Engineer: A tryptophan on a strand of the target lies at the heart of this site. The target is an integron gene cassette protein from Kitasatospora: MKLFIRALIIGDIDGEQVPEIAATSLDSFSHNPFVVFADGWEIEVGTTSDLRGDATWQPGIERSTYYLDCWPESELSWQEIYAALDKLRHGFEAAGTRLAWQLIDQLAE

The starting minibinder is: MTKREFAKKMIEHALKSDEFSEEQKEELKEKYKEIEENPEAKVTLAMESGTEGGESILRIRVA

The two are predicted to dock like this:
Amino acid sequence: MKLFIRALIIGDIDGEQVPEIAATSLDSFSHNPFVVFADGWEIEVGTTSDLRGDATWQPGIERSTYYLDCWPESELSWQEIYAALDKLRHGFEAAGTRLAWQLIDQLAE
Amino acid sequence: MTKREFAKKMIEHALKSDEFSEEQKEELKEKYKEIEENPEAKVTLAMESGTEGGESILRIRVA
Repeated sequence: MKLFIRALIIGDIDGEQVPEIAATSLDSFSHNPFVVFADGWEIEVGTTSDLRGDATWQPGIERSTYYLDCWPESELSWQEIYAALDKLRHGFEAAGTRLAWQLIDQLAE
Repeated sequence: MTKREFAKKMIEHALKSDEFSEEQKEELKEKYKEIEENPEAKVTLAMESGTEGGESILRIRVA
């Protein structure tokens, strides 16, 4: 059983900023526009157009162009997961956006 | 860690936090009980940050 976080980035933002903000929020550096490795996380950047037909929880999807799929590289505690999400939230809020995330069970997909 | 376990820990955190309204906290207490009373139910969990530093919303569904 493996859990990951899907976070919609709500608001207007340049796609080139997304991986950079994600990386710097977790004290790392982005050198790939699609994937960030930081603080024990693999974060995949995508566009919400890729989520058509996957409508389980879609509050805010109409106001979002980009999303993050955040995969922990090891088994993390609840506190470690929440702390990482809080860092990401603050980073994207500083850019004028906000996050709406959900916890997803990989085996249910 | 399971989604049920994560959801219960998130509720426990939220009840101690000033980030959530008292109305949200009361709803979460009911959800916590619902999770424990339905061991085979599917649990989903999502969170939205409040705008302008406002209150966050934690949504939990027990099905």

How do they meet?

Analyst: The binder's first strand pairs with the target strand carrying that residue, Trp101, while its first helix covers target Trp78 and Tyr82. All structures and binding changes here are computed, not measured. Each design is built on, and compared with, the best so far, called the reference.

Engineer: Binder loop residue Thr51 rests against target Arg98. Does T51D hurt binding?

Analyst: No, predicted binding is essentially unchanged, and the start remains the reference. Despite its opposite charge, the aspartate only grazes Arg98.

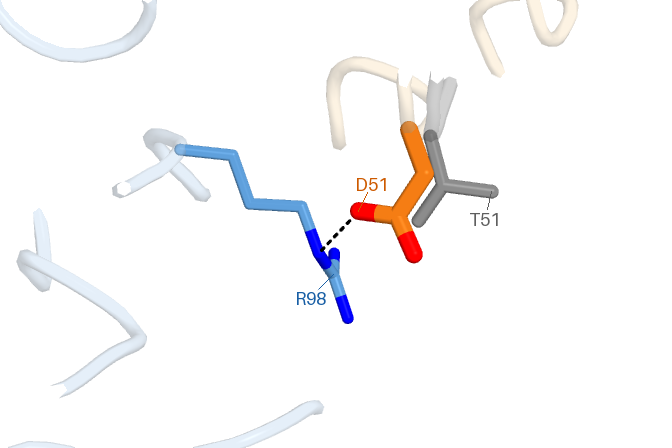
T51D beside target Arg98, with the old side chain gray, the new one orange and the target blue. Each close-up shows one of several predicted models, with close polar atoms joined by dashes; the description keeps to bonds found in a majority of the models.

Engineer: Binder Leu45, on the first strand, touches target Trp101 and pairs backbones with target Leu103. Does L45V tighten or loosen the complex?

Analyst: It tightens the modelled complex and becomes the reference. Valine keeps those contacts and also packs against Leu103. Its beta-branched shape probably suits the strand.

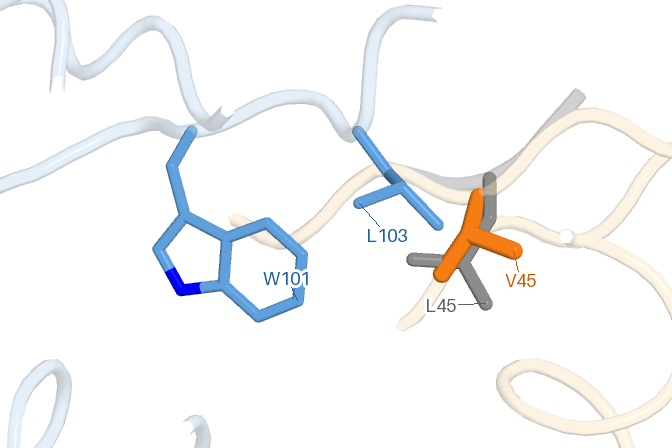
L45V with target Trp101 and Leu103.

Engineer: Binder helix residue Lys3 touches target Leu3 and Leu103. Binder strand residue Glu48 touches target Ala100 and forms salt bridges with target Arg63 and Arg98. How does K3V with E48H rate?

Analyst: It hurts predicted binding. Valine keeps both leucines and adds target Asp105, while histidine retains only Ala100. The lost salt bridges are a plausible cause, though neither swap is isolated.

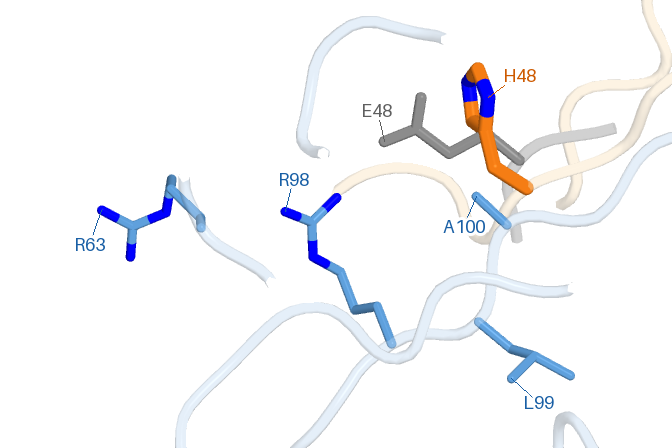
E48H with target Arg63, Arg98, Leu99 and Ala100.

Engineer: Binder Met10 and His13 cover target Trp78 and Tyr82, with Met10 also reaching Trp101. Binder Val45 meets target Trp101 and Leu103, and binder Ser49 meets target Arg89 and Leu99. Do M10I, H13E, V45F and S49D together hurt?

Analyst: Yes, predicted binding falls sharply. No reliable arrangement of the complex emerges, so contacts cannot tell us which swap is responsible.

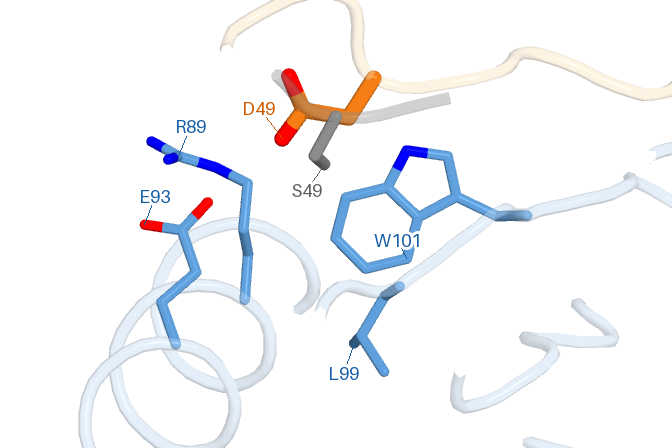
S49D with target Arg89, Glu93, Leu99 and Trp101.

Engineer: On the binder helix, Lys9 touches target Trp78, and His13 touches both that ring and target Tyr82. Is the complex tighter or looser with K9M and H13F?

Analyst: Much looser in the model, which cannot place the binder with confidence. These positions may need some polarity, but that is a guess.

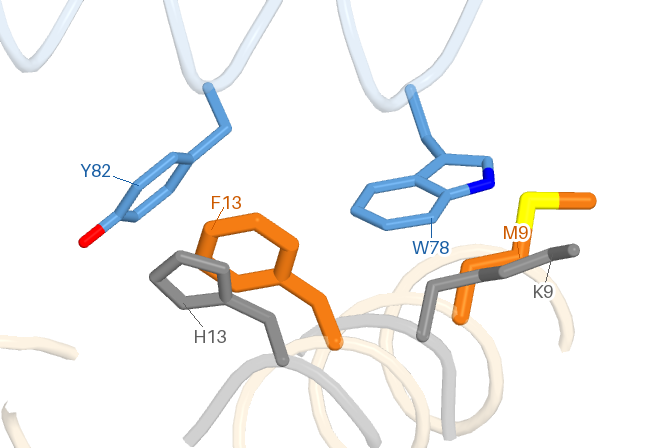
H13F and K9M with target Trp78 and Tyr82.

Engineer: Take that lysine against target Trp78 alone. Is K9Y helpful, harmful or neutral?

Analyst: Harmful, by prediction. Tyrosine touches target Trp78 and Gln79, but binder Met10 and His13 both lose Trp78. The bulky ring may displace its neighbours.

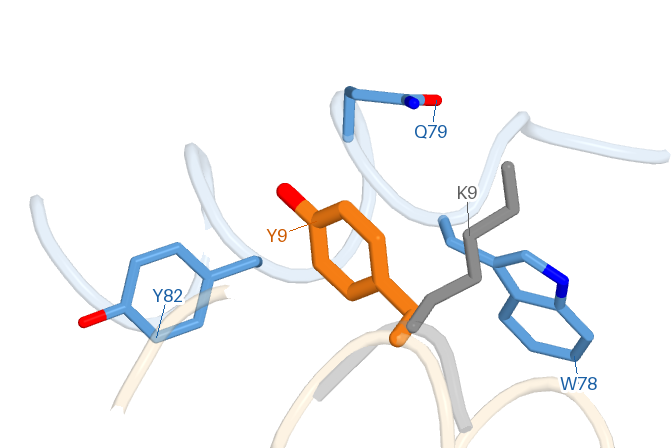
K9Y with target Trp78, Gln79 and Tyr82.

Engineer: Binder Ser49, just past the first strand, touches target Arg89 and pairs backbones with target Leu99. Does S49Y hurt?

Analyst: No, it improves predicted binding and joins the reference. Tyrosine keeps those contacts, lies against target Leu99 and Trp101, and hydrogen-bonds to Trp101, with a backbone hydrogen bond to target Arg98 too. The ring likely fills space that serine cannot reach.

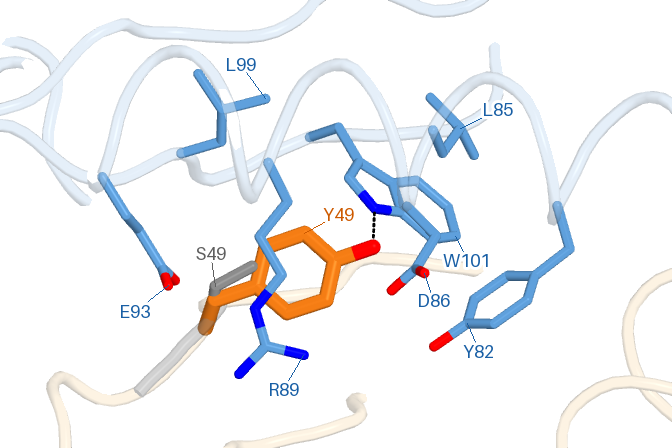
S49Y with target Tyr82, Leu85, Asp86, Arg89, Glu93, Leu99 and Trp101.

Engineer: Binder loop residue Asp18 has no lasting target contact, and Arg59, on the binder's second strand, touches target Pro59. Do D18S and R59Y tighten or loosen things?

Analyst: They tighten the modelled complex, and both carry forward. The serine stays out of contact, while the tyrosine meets target Trp57 as well as Pro59. Aromatic packing on this target loop is the likelier explanation, though the serine could contribute.

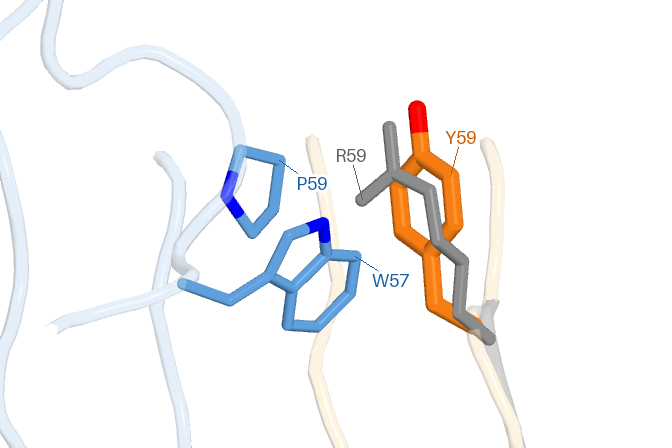
R59Y with target Trp57 and Pro59.

Engineer: Binder Phe6 nestles among target Trp78, Ile81, Trp101 and Leu103. On the binder's strands, Met47 meets target Trp101, Glu48 bridges to target Arg63 and Arg98, and Arg61 touches target Trp57. Rate F6Y, M47Q, E48R and R61L together.

Analyst: They hurt badly in the prediction, leaving no trustworthy pose. Added polarity in a greasy patch and a positive charge facing arginines could both be costly.

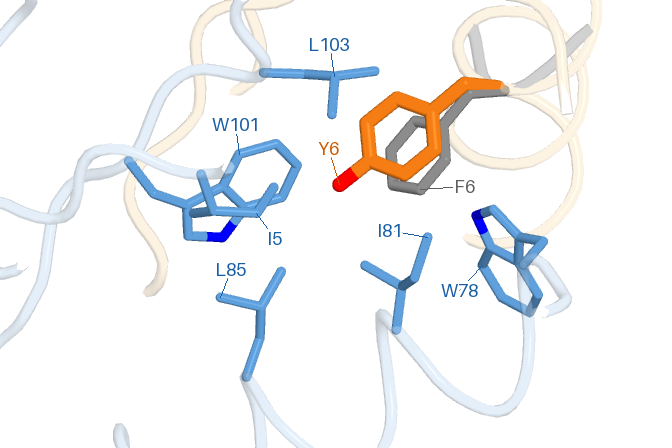
F6Y laid onto the earlier design's pose, with target Ile5, Trp78, Ile81, Leu85, Trp101 and Leu103.

Engineer: Binder Val45 now touches target Trp101 and pairs backbones with target Leu103. Does going back, with V45L, hurt?

Analyst: Yes, predicted binding weakens, so valine stays. Leucine touches both target residues, but binder Phe6 loses Trp101. Valine's advantage therefore seems to lie in shape and strand preference more than in reaching Leu103.

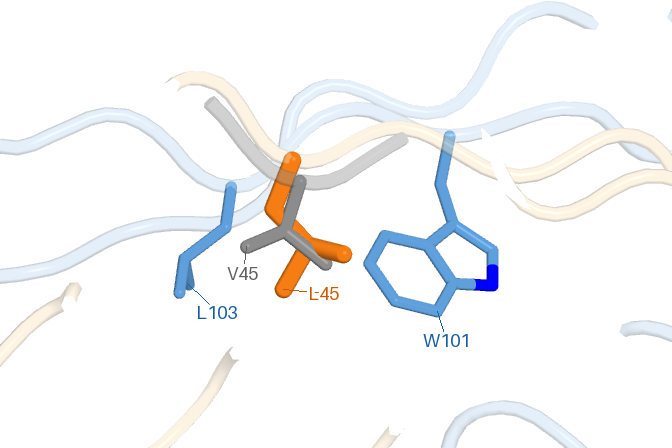
V45L with target Trp101 and Leu103.

Engineer: Binder loop residue Glu19 forms a salt bridge with target Arg89, and binder strand residue Thr44 skims target Trp57 and Gln102. Binder Gly53 and Ala63 make no consistent contact. Do E19D, T44D, G53N and A63Q tighten or loosen the complex?

Analyst: They tighten it in the model, and all four enter the reference. Binder Asp44 settles against Trp57, the salt bridge disappears, and the other three new residues stay off the target. These contacts do not readily explain the gain.

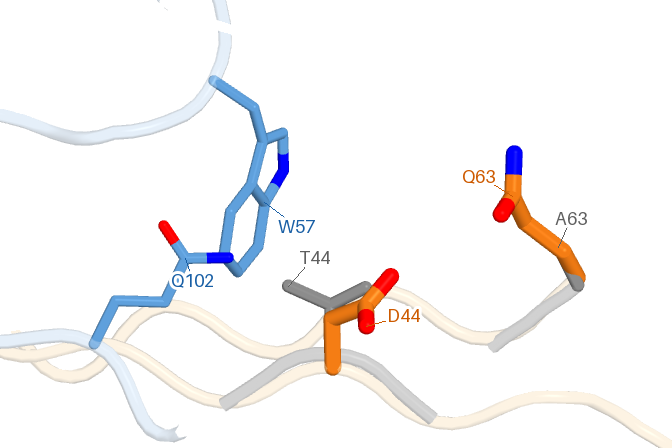
T44D and A63Q with target Trp57 and Gln102.

Engineer: Binder Phe6 occupies its hydrophobic patch, and binder Met47 lies on target Trp101. Binder Gly50 has a backbone hydrogen bond to target Arg98, and binder Arg61 touches target Trp57. How do F6H, M47E, G50Y and R61L rate?

Analyst: Very harmful to predicted binding. Histidine loses target Ile81 and Trp101, while glutamate hydrogen-bonds to Trp101. Tyrosine adds target Arg89 and Glu93, and leucine keeps Trp57. Burying polar groups at positions 6 and 47 may cost more than the new contacts repay.

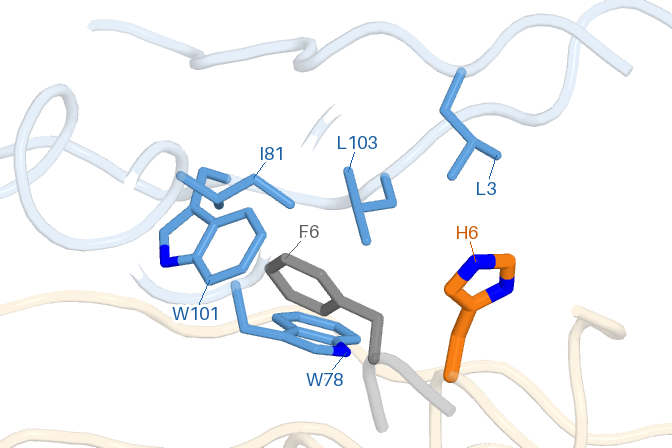
F6H with target Leu3, Trp78, Ile81, Trp101 and Leu103.

Engineer: Binder Met1 touches target Trp78 and has a backbone hydrogen bond to target Glu75, while binder Met47 still lies on Trp101. Do M1I and M47W hurt?

Analyst: Yes, the predicted loss is large. Isoleucine keeps the old contacts, and the new tryptophan adds target Gln102 and Leu103. However, binder Phe6, Met10 and Val45 all lose Trp101, which suggests crowding by the larger ring without proving it.

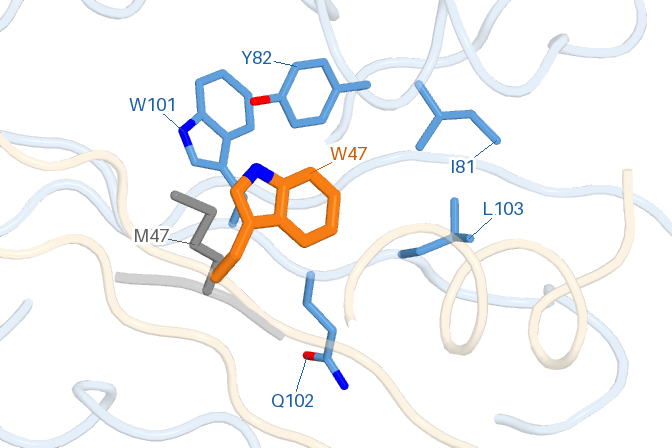
M47W with target Ile81, Tyr82, Trp101, Gln102 and Leu103.

Engineer: Binder Thr2 brushes target Leu3, and binder Met10 spans target Trp78, Tyr82 and Trp101. Tighter or looser with T2F and M10T?

Analyst: Looser, as modelled. Phenylalanine finds no steady partner, threonine trades the aromatic packing for a hydrogen bond to Trp78, and binder His13 loses its hydrogen bond to Tyr82. Threonine may be too short and polar for this spot.

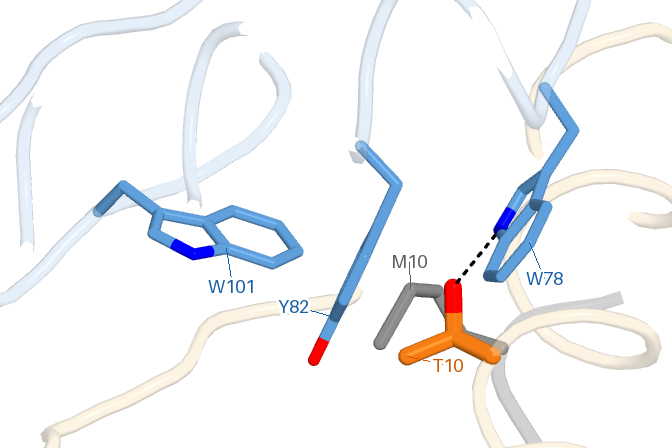
M10T with target Trp78, Tyr82 and Trp101.

Engineer: Binder Arg61 lies against target Trp57. Does R61V help, hurt or do neither?

Analyst: It hurts predicted binding. Valine loses that contact, and binder Val45 stops packing against target Leu103. Reaching Trp57 probably takes a longer side chain.

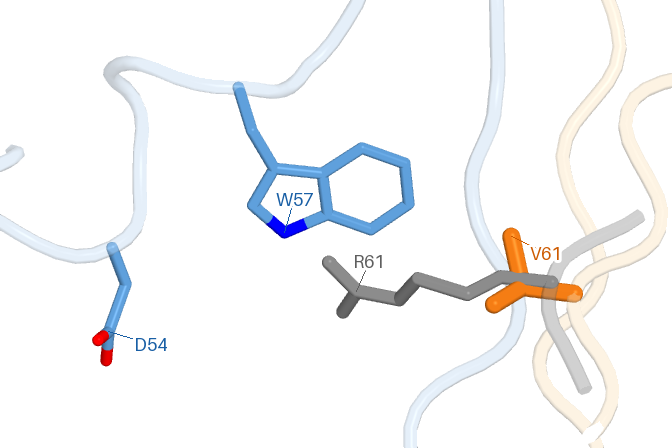
R61V with target Asp54 and Trp57.

Engineer: Binder Lys3 touches target Leu3, Leu103 and Asp105, and binder Met47 pairs with and covers target Trp101. Do K3Y and M47R hurt?

Analyst: Yes, predicted binding is far weaker. Tyrosine adds target Met1, Ile104 and a hydrogen bond to the backbone of target Phe4. Arginine keeps Trp101 and hydrogen-bonds to target Tyr82, which loses its bond to binder His13. Burying a charge may outweigh the added contacts, though either swap could be at fault.

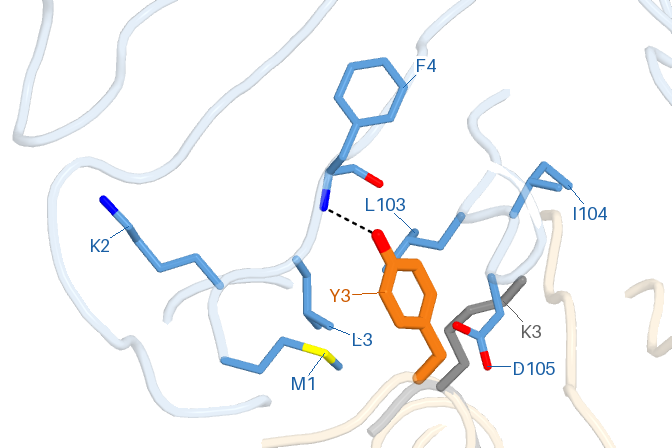
K3Y with target Met1, Lys2, Leu3, Phe4, Leu103, Ile104 and Asp105.

Engineer: Binder Val45 packs against target Trp101 and Leu103, pairing backbones with the latter. Does V45A tighten or loosen the complex?

Analyst: It greatly loosens the modelled complex. Alanine makes only glancing contact with target Trp57, Trp101, Gln102 and Leu103. A methyl group seems too small to anchor the strand.

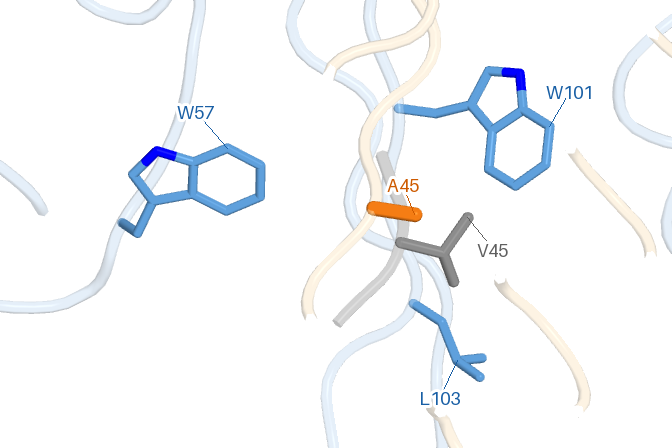
V45A with target Trp57, Trp101 and Leu103.

Engineer: Which design is best overall?

Analyst: The one carrying L45V, S49Y, D18S, R59Y, E19D, T44D, G53N and A63Q. It is predicted to bind far better than the start, with a confidently modelled interface: MTKREFAKKMIEHALKSSDFSEEQKEELKEKYKEIEENPEAKVDVAMEYGTENGESILYIRVQ

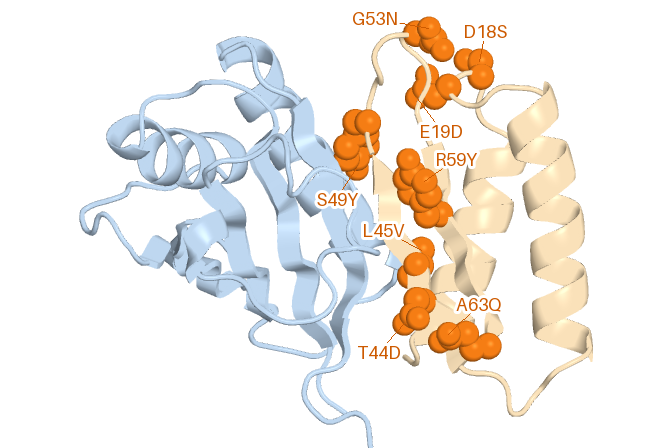
The final complex, with the target pale blue, the binder pale orange and side chains that differ from the start as orange spheres.

Engineer: What does this target want from a binder?

Analyst: The predictions favor backbone pairing from binder positions 45, 47 and 49 to target Leu103, Trp101 and Leu99. Single swaps support valine at 45 over leucine or alanine, tyrosine at 49 over serine, lysine at 9 over tyrosine, and a long side chain at 61 to reach target Trp57.

Combined swaps give more tentative advice. They favor hydrophobic binder Phe6, Met10 and Met47 around target Trp101, binder His13 beside target Tyr82, acidic binder Glu48 facing the target's arginines, and aromatic binder Tyr59 against target Trp57 and Pro59. The model appears to disfavor buried charge or extra bulk at 47, and polar replacements at 6 and 10, even when they bring new contacts.